Mutating a minibinder against a kinesin light chain

The target is a kinesin light chain from Rotaria, possibly a single domain of it: MGEYSKALEYYEKDLDIMKKALPSTHPHLAMSYNNIGAVYNDMGEYSKALEYYEKDLDIMKEALPPAHPDLASSYSCIGKVHKNMGEYSKALPLLEKALSIRLKSLPSTHPHIKSVLNAIARVKEKF

The starting design is a 65-residue minibinder: SEDELIEEARKIRDLIYEDAGKKLPGEDGYRAFNLMNFVKYAKKYLGISEDEAEKLFIEFVKRIQ

A model of the two together, with the target as the first chain:
Amino acid sequence: MGEYSKALEYYEKDLDIMKKALPSTHPHLAMSYNNIGAVYNDMGEYSKALEYYEKDLDIMKEALPPAHPDLASSYSCIGKVHKNMGEYSKALPLLEKALSIRLKSLPSTHPHIKSVLNAIARVKEKF
Amino acid sequence: SEDELIEEARKIRDLIYEDAGKKLPGEDGYRAFNLMNFVKYAKKYLGISEDEAEKLFIEFVKRIQ
Repeated sequence: MGEYSKALEYYEKDLDIMKKALPSTHPHLAMSYNNIGAVYNDMGEYSKALEYYEKDLDIMKEALPPAHPDLASSYSCIGKVHKNMGEYSKALPLLEKALSIRLKSLPSTHPHIKSVLNAIARVKEKF
Repeated sequence: SEDELIEEARKIRDLIYEDAGKKLPGEDGYRAFNLMNFVKYAKKYLGISEDEAEKLFIEFVKRIQ
């Protein structure tokens, strides 16, 4: 619990600085939101994780082409939160979207491909 | 020059991602290129102050969009 509080202090300072320095549509602002979302996901605070990851995704969708690797990471993060919540029908299309994007630029043996395939397999086990 | 500093910032970003990929392959969250990691690496590899590293990071991210 104390480690999560320190991580949140760190990433919230980053976010505050980036909000003041960058336009609201800048992809790096999305990365700041992603880091906070990741801490909340590890804490099991899934509603808060989704709140921050959705801000991440909204910016990335506006700023980046549809097949961009950073966009795939945003989809994967949200899909994994839904998986952790047991919301498998919401998780699967997001995880499959991330896989589809990653396959356009990465070999099938890449760690990011393997990670999202494993998440998809876990979700499909529950249907 | 500013252009030389921006190129050094690019090398720092690449090193941060390389190190993160070795430690946590396949990790989706926790984007490794962030202010605090950049400041840490820039102080170590460029020998600049924390304030200088922070300003460099902000200028760099503004340019790479």

The site is mostly helical. At the start, binder helix 2 lies along a largely polar stretch that includes target Asn35, Asp70, Ser76, Lys80, Arg102 and His112. Binder helix 3 meets target Tyr10, Asp14 and Ile17, while helix 4 covers a greasier patch around target Ile17, Met18 and Leu22. All structures and outcomes here are computed predictions, not measurements, and real binding may differ. Each variant is made by mutating the current lead, the best binder design so far.

The first variant combines E27K and Y30I. Glu27 has a backbone hydrogen bond with target His112, while Tyr30 lies against target Tyr11 and Val39 and hydrogen bonds to Ala38 and Asp42. In the prediction, the pair appears to compromise binding. Lys27 only grazes the histidine and Ile30 finds no stable partner, so the lost tyrosine contacts are a plausible cause, though either mutation could contribute.

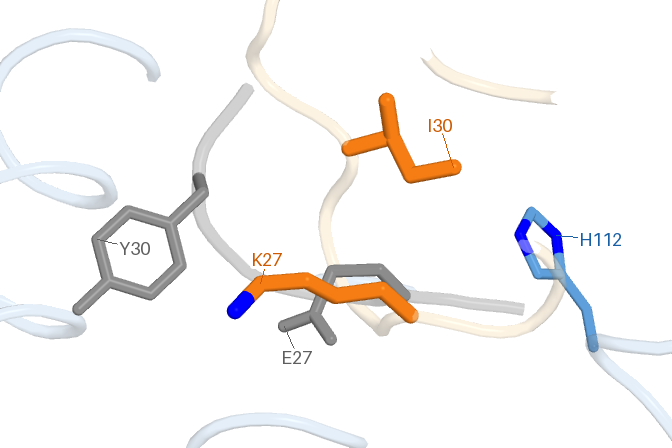
Y30I and E27K near target His112, with the old binder laid onto the new pose, old side chains in gray, new ones in orange and target residues in blue. Dashes in these pictures mark polar contacts in a single prediction; the description keeps to bonds found in a majority of the models.

Next come Y17K and F57Y. Tyr17 has no lasting target contact, and Phe57 rests on target Met18 and His28. Against the current lead, this variant ranks lower for predicted binding. Tyr57 hydrogen bonds to target Asp14 but leaves His28, and binder Val61 loses its backbone bond with target His26. The new hydroxyl may not repay that disturbance.

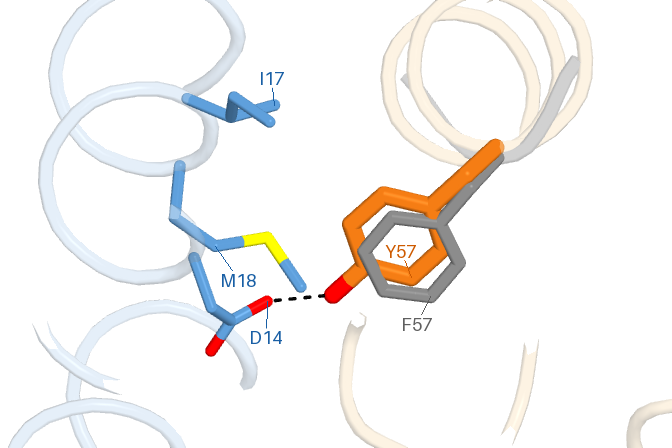
F57Y beside target Asp14, Ile17 and Met18, with the old binder laid onto the new pose.

G26P and I64L replace a glycine that has a backbone hydrogen bond with target Ser115 and an isoleucine with no steady partner. When both are introduced, predicted binding improves greatly, and this becomes the current lead. Pro26 sits against target Pro111 and His112, while Leu64 reaches target His28 and makes a backbone bond with His26. Proline may stiffen the start of helix 2 as leucine secures the far end of the interface, but their contributions cannot be separated.

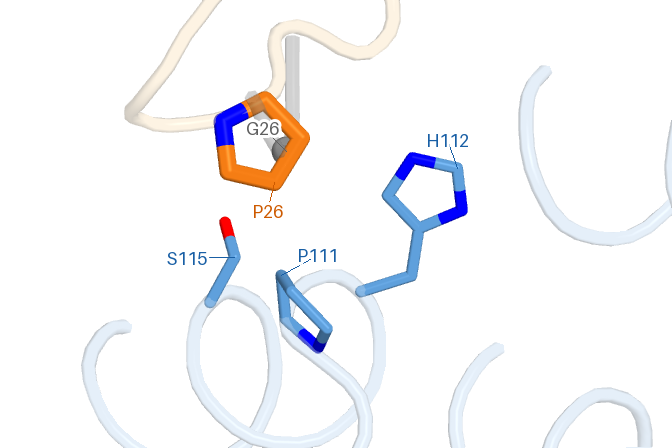
G26P with target Pro111, His112 and Ser115.

D28E is then paired with N34L. Asp28 hydrogen bonds to target Ser76 and forms salt bridges with Lys80 and Arg102, and binder Asn34 touches target Tyr11. By the calculation, these mutations appear to compromise binding severely. The binder can no longer be placed with confidence, so there are no contacts to explain the loss.

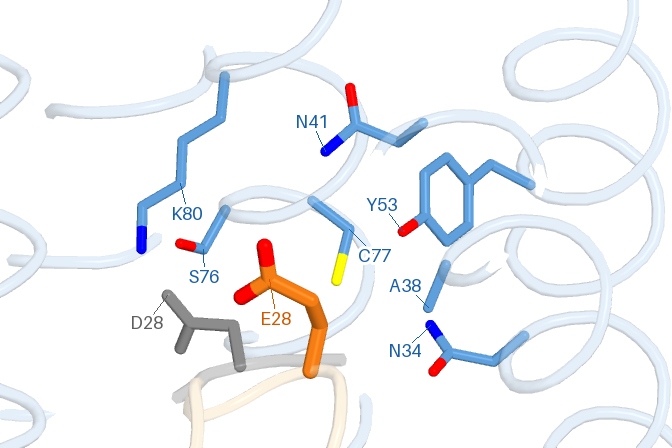
D28E with target residues including Ser76, Cys77 and Lys80.

Another variant takes D28E, at the same salt-bridging aspartate, with M36I, where methionine lies against target Tyr10 and Tyr11. It ranks far below the current lead for predicted binding. Both new residues keep their predecessors' partners, so the contacts do not account for this. A longer acid or a beta-branched residue in a helix might introduce strain.

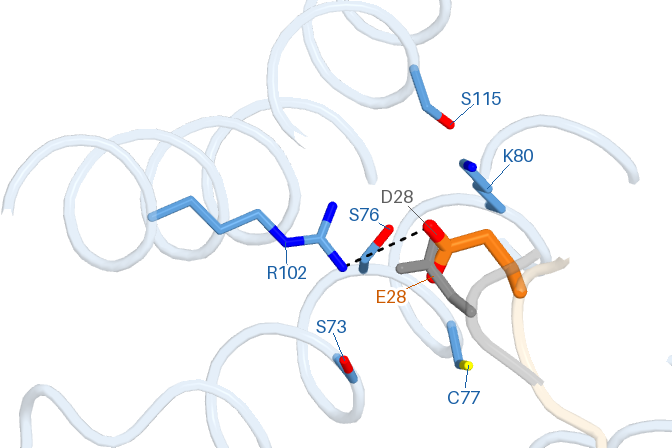
D28E among target Ser76, Lys80, Arg102 and their neighbours.

Y30F removes the hydroxyl from the tyrosine at target Ala38 and Asp42, and L35V shortens a leucine spanning target Tyr10, Lys13, Asp14 and Ile17. With both in place, modelled binding is much weaker. Phe30 keeps the ring packing but loses the hydrogen bonds to target Ala38 and Asp42, Val35 leaves target Tyr10 and Lys13, and the pose shifts. Either original residue may help hold the binder in register.

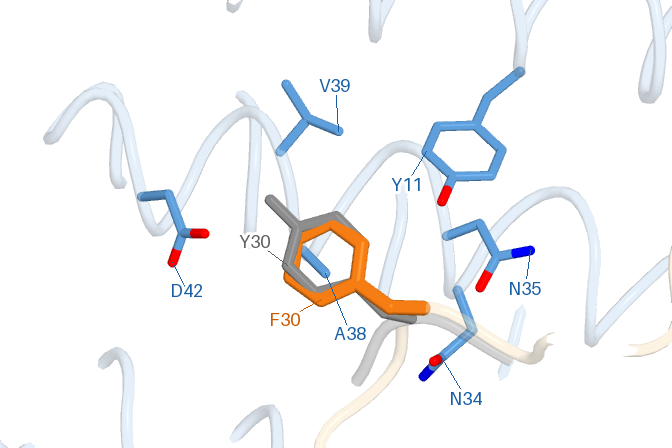
Y30F with target Tyr11, Ala38, Val39 and Asp42.

Y30I and R31T alter that same tyrosine and its neighbour, an arginine that lies along target Met31 and Asn34 and pairs with Asp70. In the model, they appear to compromise binding badly. Ile30 no longer reaches target Asp42, and Thr31 keeps a backbone bond with target Asn35 but has no salt bridge. Both side chains are probably too short to replace the polar contacts.

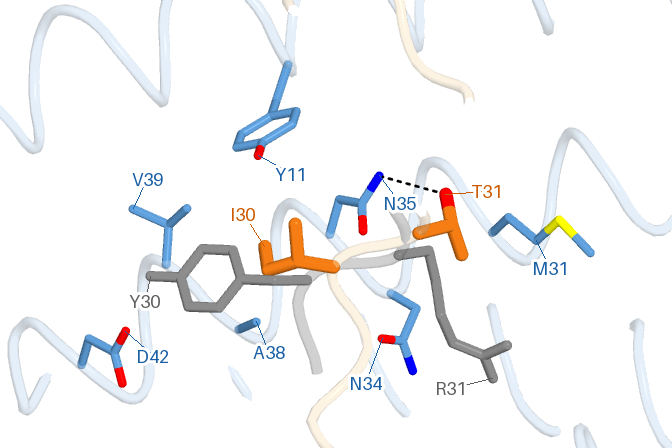
Y30I and R31T with target Tyr11, Met31, Asn35 and Asp42.

R31S and M36S trim the arginine paired with target Asp70 and the methionine on target Tyr10 and Tyr11. Compared with the current lead, the variant ranks lower for predicted binding. Ser31 gives up the salt bridge and Ser36 retains only target Tyr10, suggesting a cost in both charge pairing and buried surface.

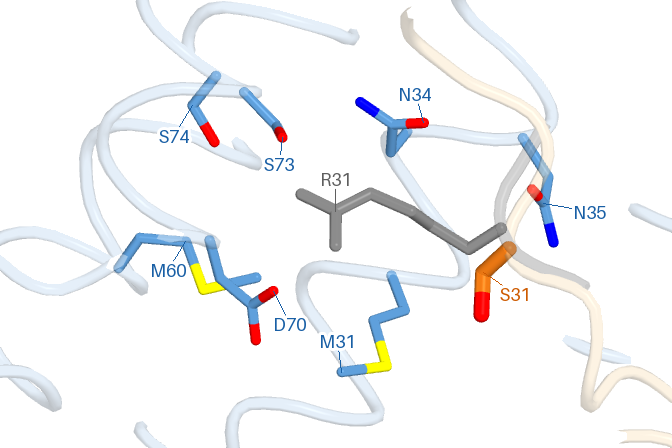
R31S with target Met31, Asn34, Asn35 and Asp70.

P25D changes a loop proline that now has no steady contact, and M36L changes the methionine on the two target tyrosines. When they are introduced, predicted binding improves, and both are carried forward. Asp25 forms a salt bridge with target Lys80, and Leu36 keeps both tyrosines. The added charge or a better hydrophobic fit could be responsible.

Helix 2 also sits differently in models of this new lead. Binder Glu27 takes over target Ser76, Lys80 and Arg102 from binder Asp28, and Tyr30 occupies a pocket lined by target Met31, Asn34, Asp56, Met60, Asp70 and Ser73.

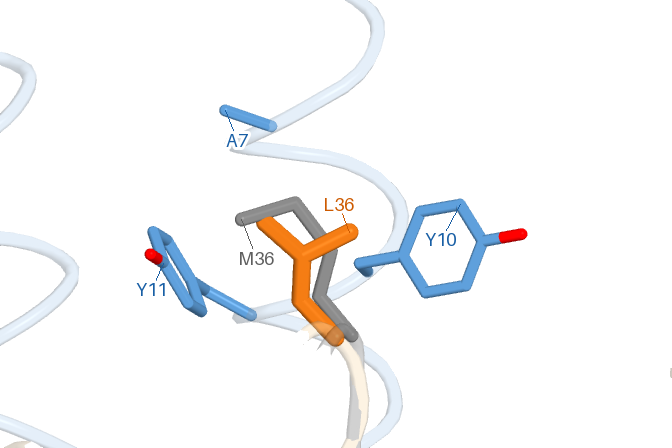
M36L with target Ala7, Tyr10 and Tyr11.

Y30F and L35V are tried again in this setting, where Tyr30 hydrogen bonds to target Asp56 and Ser74, and Leu35 covers target Tyr10, Lys13 and Asp14. The pair appears to compromise predicted binding heavily. Phe30 stays in the pocket without either hydrogen bond, and Val35 trades target Tyr10 and Lys13 for Ile17. Leaving the pocket's aspartate without its hydroxyl partner is likely costly, though the valine may share the blame.

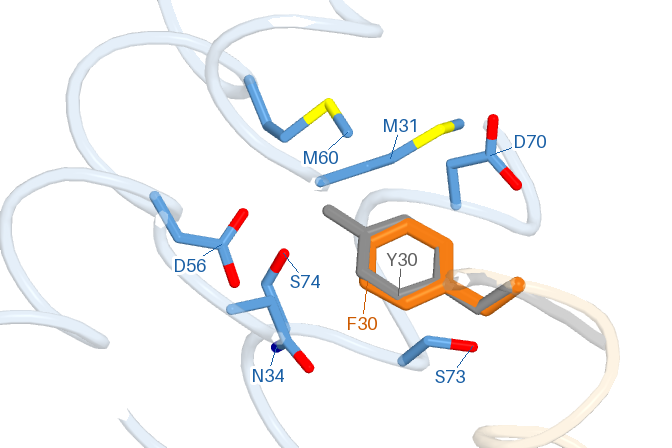
Y30F with target Met31, Asp56, Met60 and Ser74.

E27A and L64Q replace the glutamate bridging target Lys80 and Arg102 and the leucine at target His26 and His28. This variant ranks far below the current lead for computed binding. Ala27 touches target His112, Gln64 disengages, and the pose shifts. Binder Asp28 reclaims the two basic residues, but Tyr30 loses target Met31 and Asn34, so Glu27 may help position the helix as well as supply charge.

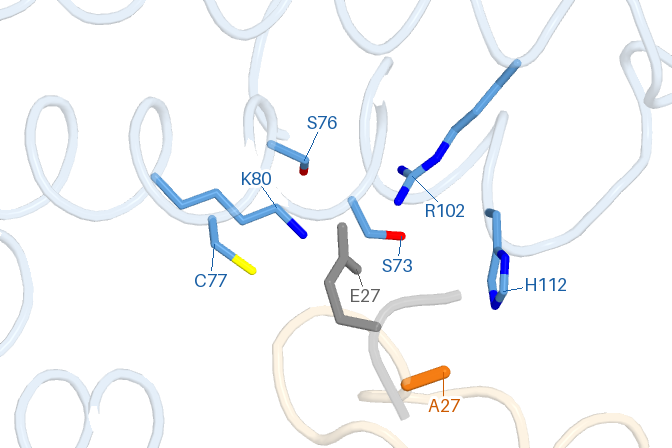
E27A with target Ser76, Lys80, Arg102 and His112.

L24G, G29E and A42S come together. Leu24 only brushes target Pro111, His112 and Ser115, and neither Gly29 nor Ala42 has a regular partner. With these mutations, predicted binding improves, and all three join the current lead. Glu29 hydrogen bonds to target His112 and binder Pro26 gains target Ser115, while Gly24 stays peripheral and Ser42 remains off the interface. The new hydrogen bond is an attractive explanation, but it is not tested alone.

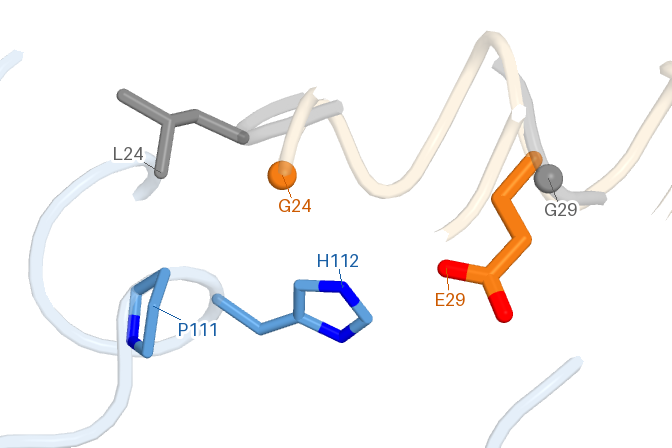
L24G and G29E with target Pro111 and His112.

E29R, L35A and E50A change that new glutamate, the leucine on target Tyr10, Lys13 and Asp14, and a glutamate hydrogen bonded to target Tyr10. According to the prediction, binding appears to suffer greatly. Arg29 and Ala50 hold no steady contacts, and Ala35 reaches only target Asp14. The cost may reflect thinner packing under helix 3 together with the lost bond to target His112.

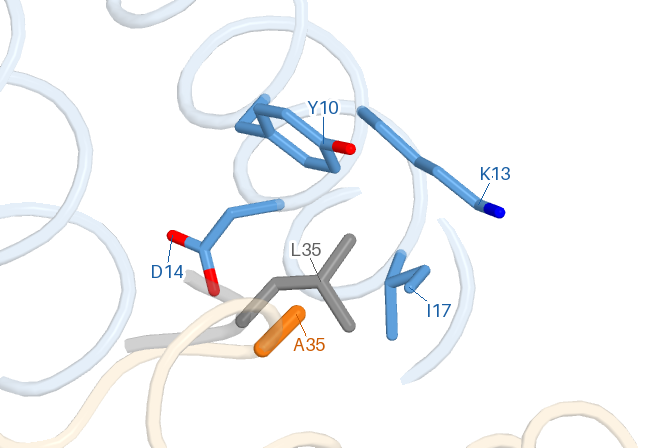
L35A with target Tyr10, Lys13, Asp14 and Ile17.

Y30F is next combined with F57S. Tyr30 still bonds to target Asp56 and Ser74, and Phe57 covers target Ile17 and Met18. Set against the current lead, the variant ranks much lower for predicted binding. Phe30 again lacks both hydrogen bonds, and Ser57 loses touch with the hydrophobic patch. Two separate anchors are probably weakened at once.

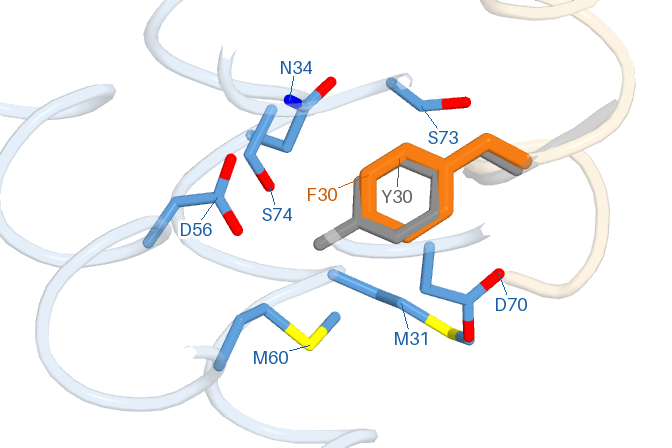
Y30F among target Asn34, Asp56, Asp70 and Ser74.

F33M, L36H and E50K affect residues that touch, respectively, target His28, the Tyr10 and Tyr11 pair, and Tyr10. When they enter the current lead, modelled binding weakens sharply. Met33 keeps its histidine contact, but His36 loses target Tyr11 while gaining a backbone bond with Asp14, and Lys50 lands near target Lys13. Charge repulsion and poorer packing on the tyrosines are both reasonable suspects.

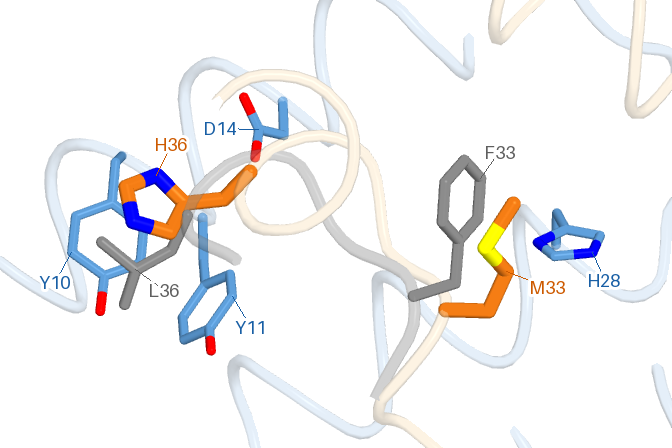
L36H and F33M with target Tyr10, Tyr11, Asp14 and His28.

E50D shortens the glutamate bonded to target Tyr10, and E54G removes one that forms a salt bridge with target Lys13. In the calculation the pair appears roughly neutral, and the current lead is retained. Asp50 hardly reaches the tyrosine and Gly54 has no stable contact. These interactions seem to add little, perhaps because water competes well for them.

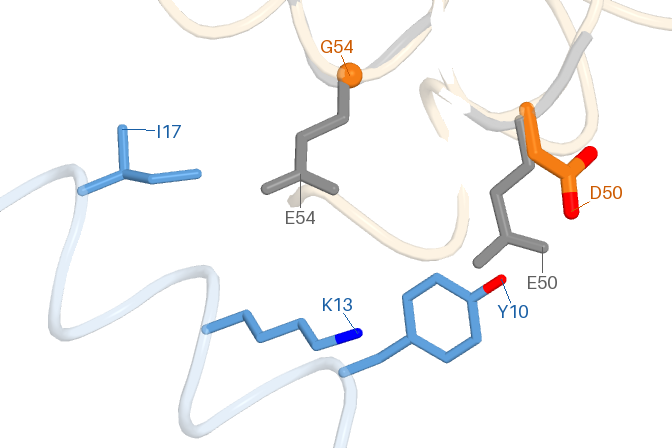
E50D and E54G with target Tyr10, Lys13 and Ile17.

E50I changes the same Tyr10-facing glutamate, alongside V61Y, where valine nestles among target Ile17, Met18 and Leu22. The variant ranks far lower than the current lead for predicted binding. Ile50 scarcely meets target Tyr10, while Tyr61 hydrogen bonds to target His28, which binder Phe33 and Leu64 both lose. Since the contact at position 50 seemed dispensable, crowding by the large ring is the likelier cause.

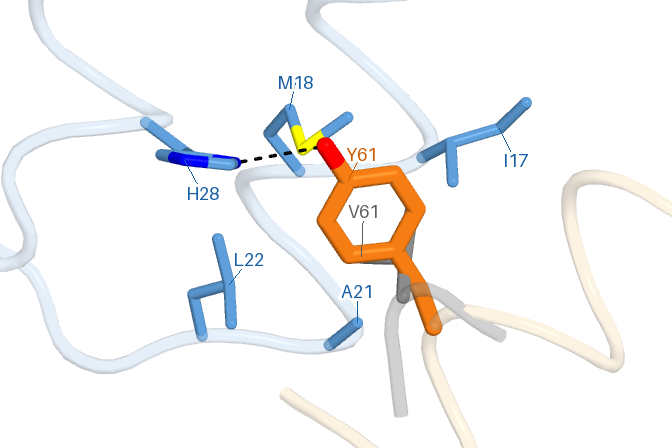
V61Y with target Ile17, Met18, Leu22 and His28.

N34Y and L35R replace the binder asparagine on target Tyr11 and the leucine on target Tyr10, Lys13 and Asp14. Once they are introduced, predicted binding is greatly weakened. No reliable pose emerges, so poor accommodation of the two bulkier side chains is only a guess.

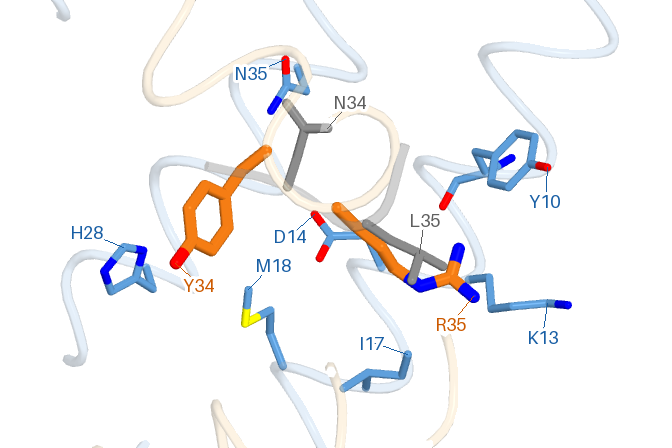
L35R and N34Y near target Tyr10, Lys13 and Asp14, with the variant laid onto the earlier design's pose.

The best design overall carries L24G, P25D, G26P, G29E, M36L, A42S and I64L. It ranks far above the start for predicted binding, and its interface is modelled with confidence. Its sequence is: SEDELIEEARKIRDLIYEDAGKKGDPEDEYRAFNLLNFVKYSKKYLGISEDEAEKLFIEFVKRLQ

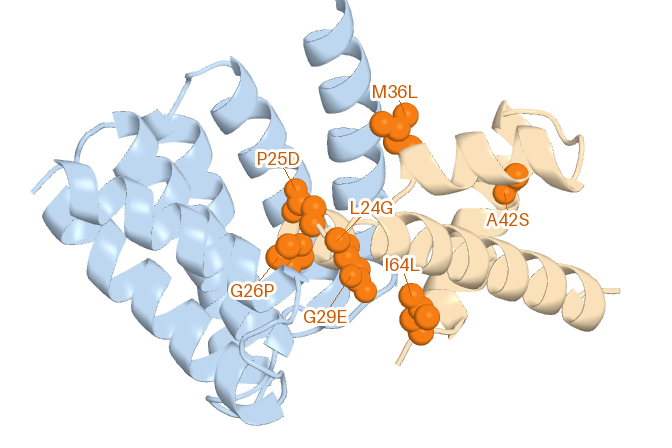
The whole final complex, with the target in pale blue, the binder in pale orange and side chains that differ from the start as orange spheres.

On this target, the predictions favor a binder that makes specific polar contacts through helix 2. They favor tyrosine at position 30, with its ring against target Met31 and Met60 and hydrogen bonds to Asp56 and Ser74, and glutamate at 27 facing target Ser76, Lys80 and Arg102. Around these sit proline at 26 and glutamate at 29, both at target His112, and a long arginine at 31 along target Asn34 and Asn35.

Elsewhere they favor hydrophobic side chains of closely matched size: leucines at 35 and 36 on the target helix bearing Tyr10 and Tyr11, Phe57, Ile58 and a compact Val61 over the patch formed by target Ile17, Met18 and Leu22, and Phe33 and Leu64 on target His28. The contacts from binder positions 50 and 54 look less important.

The changes to avoid are removing the Tyr30 hydroxyl or the acid at 27, lengthening Asp28, shortening Arg31, shrinking or charging Leu35, putting polar residues at 36, 57 or 64, enlarging Val61, and placing a positive charge beside target Lys13. Because every variant carries several mutations, each of these preferences is an inference, best supported where it recurs, as at binder positions 30 and 35.